# Interface mutations in an antibody Fv designed against a Thermoactinomycetaceae response regulator

Target, a response regulator transcription factor from Thermoactinomycetaceae (possibly a single domain): MEEHQVDLTPMERKVAIQIAKGKTNAEIADHLFISQRRVGQLISSIKRKWQVHSRVLIGMMALHLGWATLAIHPRTVEVLEKKVHVR

Starting Fv: VH: QVHLVQSGAEVKEPGSSVTVSCKASGGSFSDAIFSWVRQAPGQGLEWMGGINVSSGTTTSAQRFQGRVTFTADESTTTVYMDLSSLRSDDTAVYYCARVEESPPDGYGSDGSSFFGSWGQGTLVTVSS VL: EIVMTQSPATLSLSSGERATLSCRASRSIYGALAWYQQKPGQAPRLLIYDASKRATGFSARFAGSGSGTEFTLTISSLQSEDSAIYYCQQGYDLHALTFGQGTKVEIK

Antibody residues are marked HC (heavy chain) or LC (light chain) and numbered sequentially along each chain; unmarked residues belong to the target. All structures and binding effects were computed rather than measured.

The site comprised the F33–S35 loop and nearby helices. HC I33 in CDR-H1 lay against F33 and I34, while CDR-H2 met D30 and F33. The long CDR-H3 reached from S35 and R38 to T9, M11, Q41, L42 and K49. The light chain contacted P10, H31 and I34. Each variant was made from the best design so far, termed the working design.

## Variant 1: LC L94→M

LC L94, in CDR-L3, originally rested against I34. Given LC L94→M, the variant was expected to surpass the starting Fv in binding, and it became the working design. The methionine only grazed L32, F33, I34 and R38. Its flexibility may have eased the fit, although such light contacts did not explain the gain.

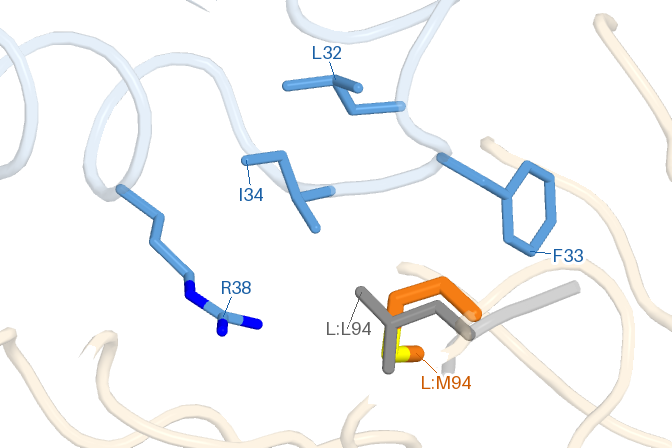
LC L94→M is shown beside L32, F33, I34 and R38, with the old side chain gray, the new one orange and target residues blue. In every panel, a dashed line is a polar contact in that particular model; the text follows the consensus of the predictions, so the two can differ.

## Variant 2: HC N52→I/D110→S

HC N52 in CDR-H2 hydrogen-bonded to D30. HC D110 in CDR-H3 bonded to T9, the M11 backbone and, through its own backbone, R38, but lay near the like-charged E12. After both mutations, the modelled interface was plausibly as stable as before, and neither was kept. The isoleucine met F33, while the serine retained the R38 bond and packing against T9 and M11. New nonpolar contact and reduced repulsion may have offset the lost hydrogen bonds.

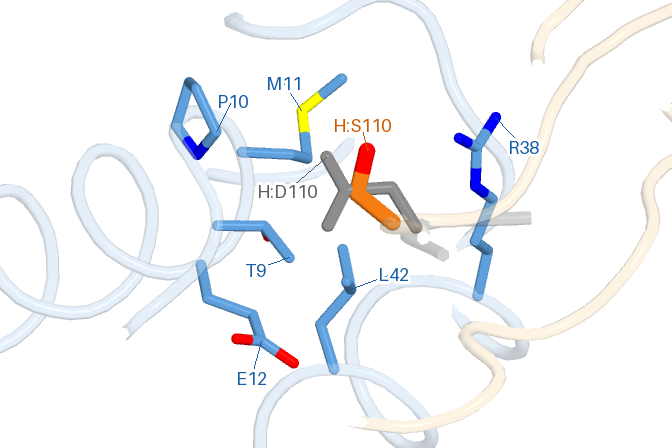
HC D110→S is shown with T9, M11, E12 and R38.

## Variant 3: HC S112→D/LC H95→Y

The Fv was changed at HC S112 in CDR-H3, which brushed R38, and LC H95 in CDR-L3, which bonded to the H31 backbone. Impaired binding was predicted, and the pair was discarded. The tyrosine preserved that bond and added contact with L32 and F33, whereas the aspartate hardly engaged R38. These contacts neither explained the loss nor assigned it to one mutation.

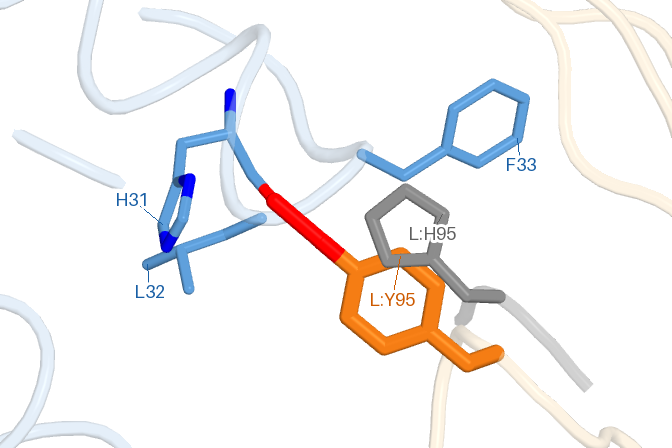
LC H95→Y is shown with H31, L32 and F33.

## Variant 4: HC N52→I

HC N52, a hydrogen-bond partner of D30, was replaced by isoleucine alone. The computed outcome was no real change in binding, so the working design stood. Hydrophobic contact with F33 apparently compensated for the lost polar interaction.

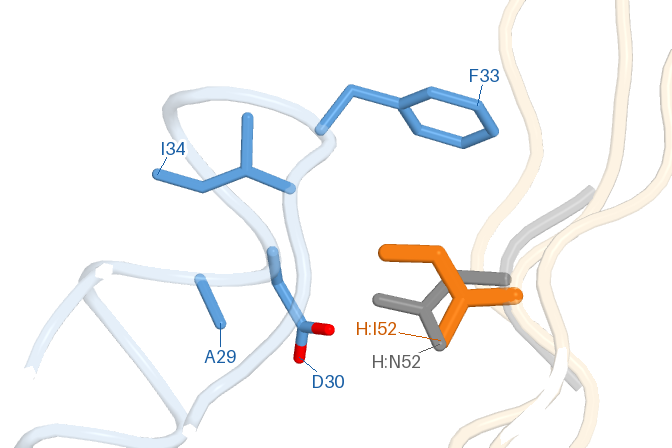
HC N52→I is shown with A29, D30, F33 and I34.

## Variant 5: HC N52→I/T57→K

Both original CDR-H2 residues hydrogen-bonded to D30, and HC T57 also lay against it. With isoleucine and lysine in their places, the variant was expected to bind better than the working design, and both were carried forward. Each contacted F33, and the lysine also ran alongside D30. Because HC N52→I alone had been neutral, the lysine appeared to make the difference, at least in this pairing. Its long aliphatic stem probably suited the aromatic ring, and its charge the acidic neighbor, although no salt bridge was seen.

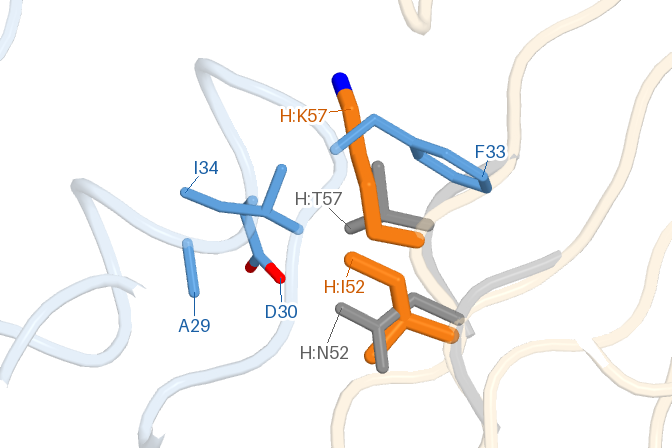
HC N52→I/T57→K is shown with A29, D30, F33 and I34.

## Variant 6: HC D110→I/G111→L

These adjacent CDR-H3 residues held R38 through their backbones, and HC D110 also engaged T9 and M11. The modelled interface after the double mutation was plausibly less stable, and the variant was dropped. The leucine lay against M11 and R38, but the isoleucine found no lasting partner. Both backbone bonds disappeared, as did links from HC E101 to R38, HC P104 to L42 and HC Y107 to K49. HC S102 gained a backbone bond to R38, suggesting that the bulky pair had rearranged the loop.

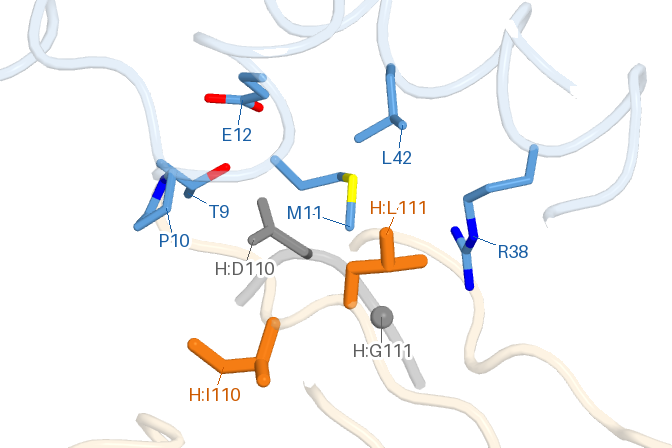
HC D110→I/G111→L is shown with T9, M11, R38 and L42.

## Variant 7: HC D110→S

Serine alone replaced HC D110, the partner of T9, M11 and R38. No net effect on binding was predicted, and the aspartate stayed. The serine kept the packing and the backbone bond to R38, but not the other hydrogen bonds. Elsewhere, LC H95 gained contact with F33, and HC E101 lost its R38 salt bridge. Removing a negative charge near E12 may have balanced the losses.

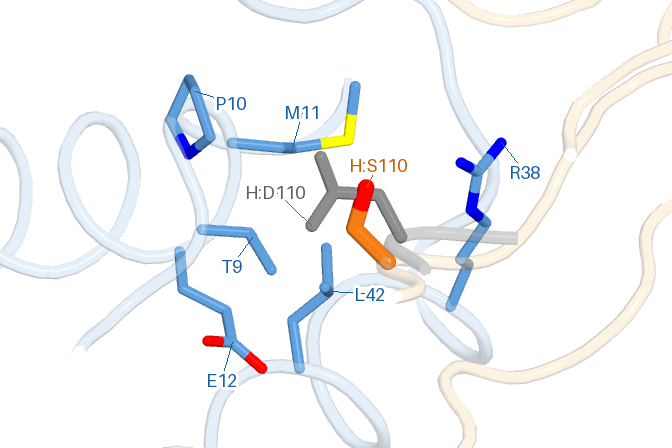
HC D110→S is shown among T9, P10, M11, E12 and R38.

## Variant 8: LC G91→T

LC G91 in CDR-L3 had no persistent contact with the target. The predicted outcome of placing threonine there was a gain in binding, and this variant became the working design. The threonine made no steady contact either. However, LC H95 settled against F33, while HC E101 lost salt bridges to R37 and R38. Replacing a flexible glycine with a β-branched residue may have steadied CDR-L3, an indirect effect that the contacts could not establish.

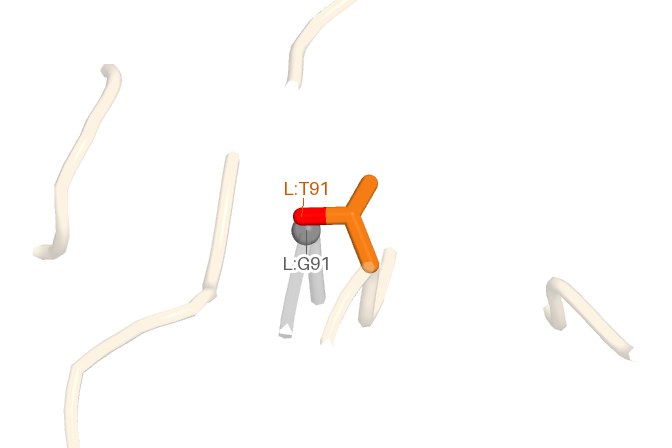
LC G91→T is shown, with no target residue near enough to draw.

## Variant 9: HC Y107→L

HC Y107 in CDR-H3 bonded to K49 through its backbone. Given leucine there, the variant was expected to equal the working design in binding, and it was not adopted. The bond persisted, suggesting that the aromatic ring was dispensable.

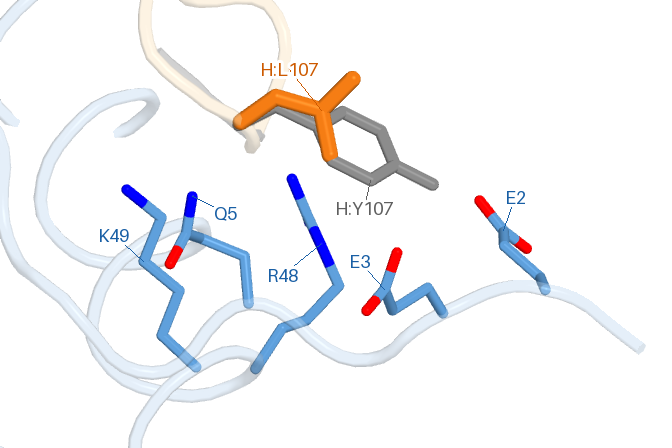
HC Y107→L is shown with Q5, R48 and K49.

## Variant 10: HC G106→E/LC Y30→W

HC G106 in CDR-H3 skimmed Q5, S45, R48 and K49, while LC Y30 in CDR-L1 leaned on P10. The computed interface after both mutations was plausibly as stable as before, leaving the working design unchanged. The tryptophan covered T9 and P10, but the glutamate found no stable partner. HC E101 regained its R37 salt bridge and HC Y107 lost its K49 bond, so small effects may have cancelled.

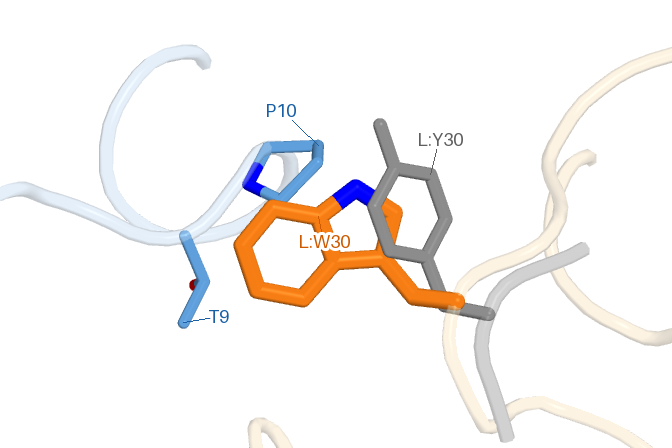
LC Y30→W is shown with T9 and P10.

## Variant 11: HC G108→S/G111→S

Serines replaced two CDR-H3 glycines: HC G108, in faint contact with Q5 and T9, and HC G111, whose backbone bonded to R38. No net effect on binding followed in the prediction, and neither was retained. HC S108 grazed Q5 and HC S111 kept the R38 bond. HC D110 lost its M11 packing and R38 bond but also moved clear of E12. The loop seemed able to accommodate small side chains.

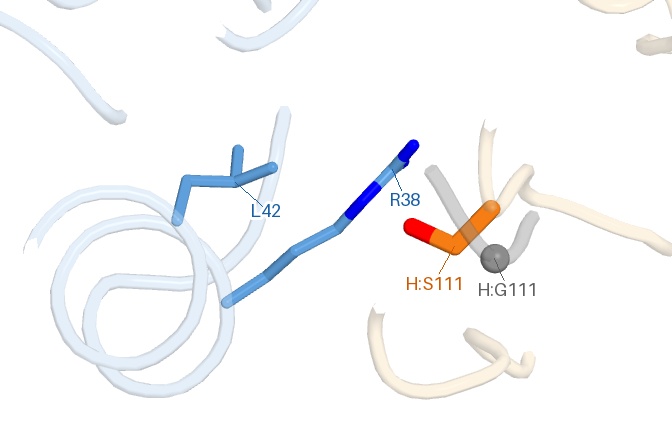
HC G111→S is shown with R38 and L42.

## Variant 12: HC T58→L/LC H95→F

HC T58 in CDR-H2 scarcely reached F33, whereas LC H95 rested on it and bonded to the H31 backbone. The computed outcome of the pair was no real change in binding, and it was set aside. The leucine remained peripheral, and HC E101 bridged to R37. The phenylalanine contacted H31, L32 and F33, perhaps making up for the lost hydrogen bond. This tolerance hinted that the loss in variant 3 arose from HC S112→D or the tyrosine hydroxyl, rather than the larger ring.

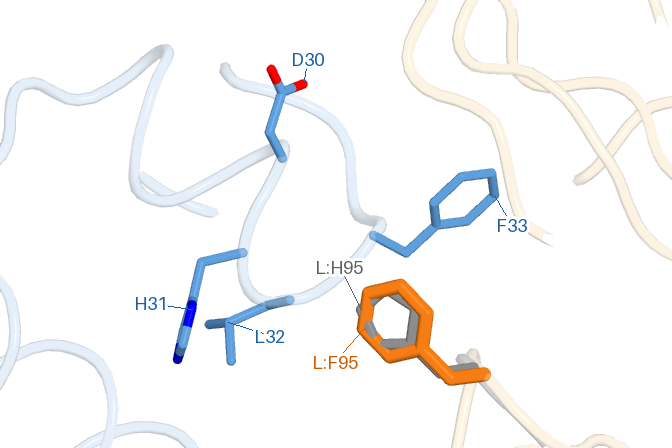
LC H95→F is shown with D30, H31, L32 and F33.

## Variant 13: HC E101→S

HC E101 in CDR-H3 hydrogen-bonded to the side chain and backbone of S35 and lay against S35 and R38. Given serine instead, the variant was expected to fall short of the working design in binding, and it was rejected. The serine made only glancing contacts, while HC P104 gained contact with S45. Serine was probably too short to reach the S35 bonding groups. Those bonds seemed more important than the glutamate's salt bridges, which had come and gone without tracking the outcomes.

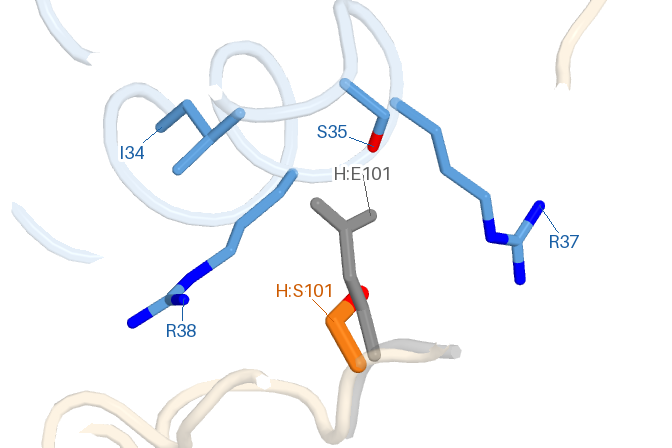
HC E101→S is shown with I34, S35, R37 and R38.

## Variant 14: HC G50→Y/G106→Y

HC G50 in CDR-H2 lightly touched F33, and HC G106 skirted Q5, S45, R48 and K49. With tyrosine at both positions, the interface was predicted to be far less stable, and both glycines were kept. The complex could not be modelled with confidence, so no new contacts were assigned. Either ring might have crowded a space suited to a smaller residue.

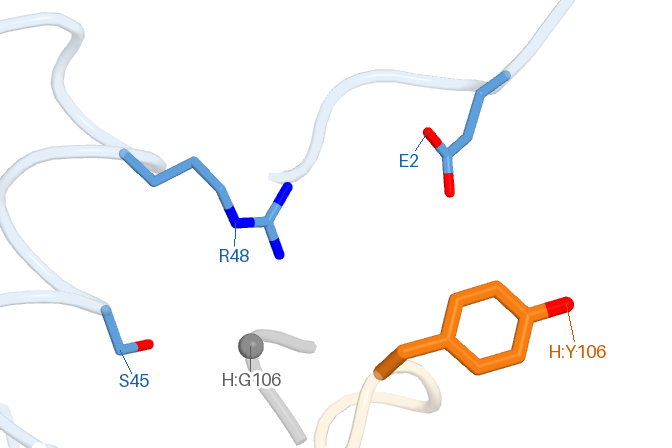
HC G106→Y is shown near E2, S45 and R48, with the variant superimposed on the earlier design's pose.

## Variant 15: LC Y30→W

Tryptophan alone replaced LC Y30, which lay against P10. No net effect on binding was predicted, and the tyrosine remained. The tryptophan also rested on P10, suggesting that either aromatic face could cover the proline ring.

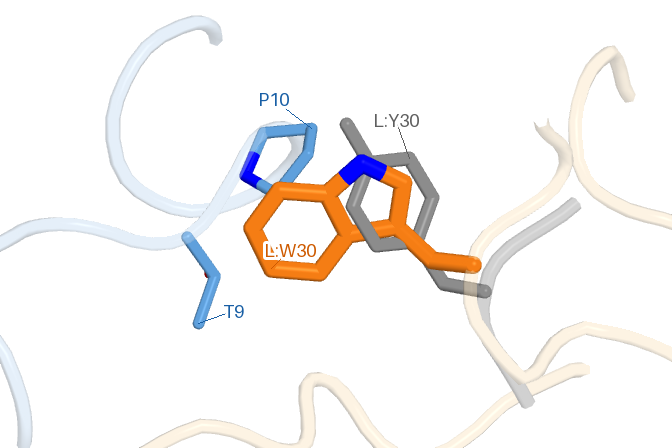
LC Y30→W is shown beside T9 and P10.

## Variant 16: HC S55→G/LC Y92→E

HC S55 in CDR-H2 hydrogen-bonded to D30, and LC Y92 in CDR-L3 brushed P10 and K14. The predicted outcome of mutating both was essentially unchanged binding, and the pair was not kept. The glycine lost the D30 bond, while the new glutamate formed a salt bridge with K14 and HC E101 formed one with R37. These changes may have offset one another.

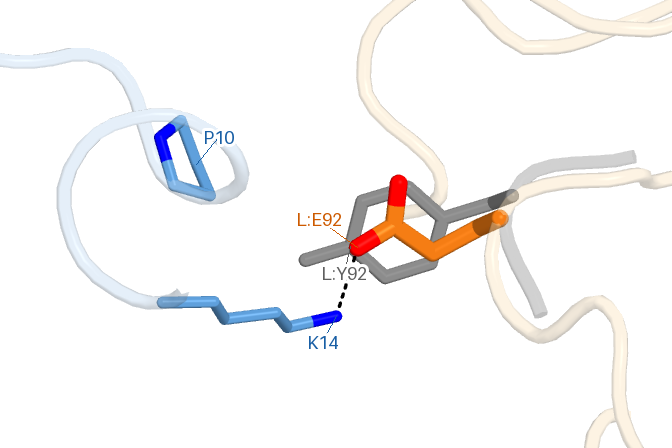
LC Y92→E is shown with P10 and K14.

## Variant 17: HC G50→I/S112→E

HC G50 and HC S112 made only marginal contact with F33 and R38, respectively. Given both mutations, the variant was expected to fall far short of the working design in binding, and it was discarded. The new isoleucine pressed against F33 and HC I52 reached D30, but HC I33 lost F33 and S35, and HC Y107 lost K49. The glutamate hardly touched R38. Crowding at HC position 50 would fit this result and variant 14, while an unfavorable acid at HC position 112 would fit variant 3 as well; neither was isolated.

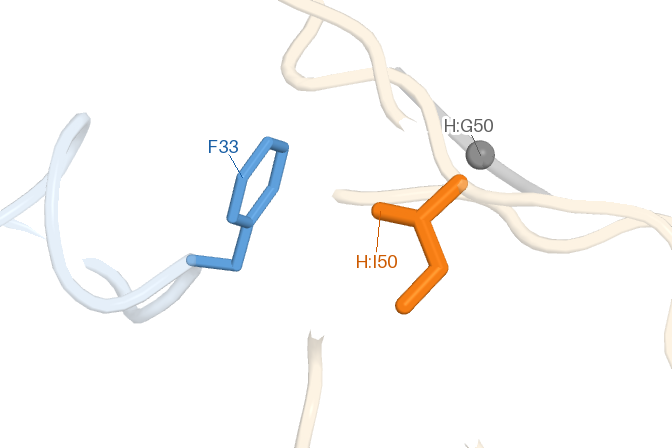
HC G50→I is shown with F33.

## Final design and target preferences

The best design was variant 8, carrying HC N52→I/T57→K and LC G91→T/L94→M. It was predicted to bind far better than the starting Fv, with a confidently modelled interface.

Final Fv: VH: QVHLVQSGAEVKEPGSSVTVSCKASGGSFSDAIFSWVRQAPGQGLEWMGGIIVSSGKTTSAQRFQGRVTFTADESTTTVYMDLSSLRSDDTAVYYCARVEESPPDGYGSDGSSFFGSWGQGTLVTVSS VL: EIVMTQSPATLSLSSGERATLSCRASRSIYGALAWYQQKPGQAPRLLIYDASKRATGFSARFAGSGSGTEFTLTISSLQSEDSAIYYCQQTYDMHALTFGQGTKVEIK

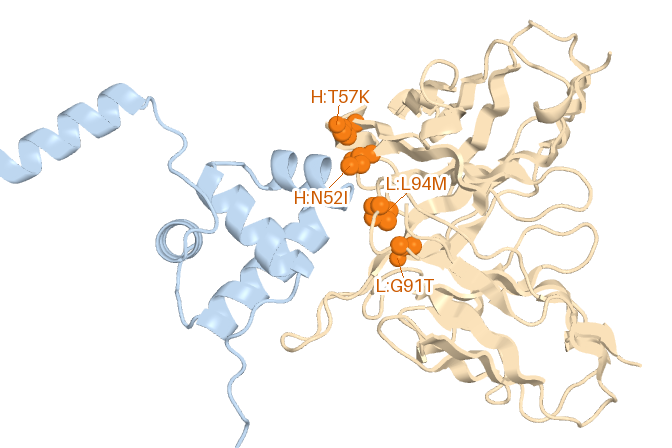
The final complex is shown with the target pale blue, the Fv pale orange and side chains differing from the start as orange spheres.

The predictions favored enclosing F33 with aliphatic and ring surfaces, supplied by HC I33, HC I52, HC K57, HC T59, LC M94 and LC H95. Lysine at HC position 57 suited the junction of D30 and F33, and threonine was preferred to glycine at LC position 91, behind the contact surface.

On the polar side, they favored a glutamate at HC position 101, long enough to bond to S35, and small or polar residues at HC positions 110 to 113, around R38. HC P104 covered Q41 and L42. Either tyrosine or tryptophan served at LC position 30, and either tyrosine or leucine at HC position 107.

The predictions disfavored shortening HC E101 and placing bulky hydrophobic residues at HC positions 110 and 111 together. Bulk at HC position 50 and acids at HC position 112 also warranted caution, although both were tested only in double mutants. Additional contacts or salt bridges did not by themselves ensure better predicted binding.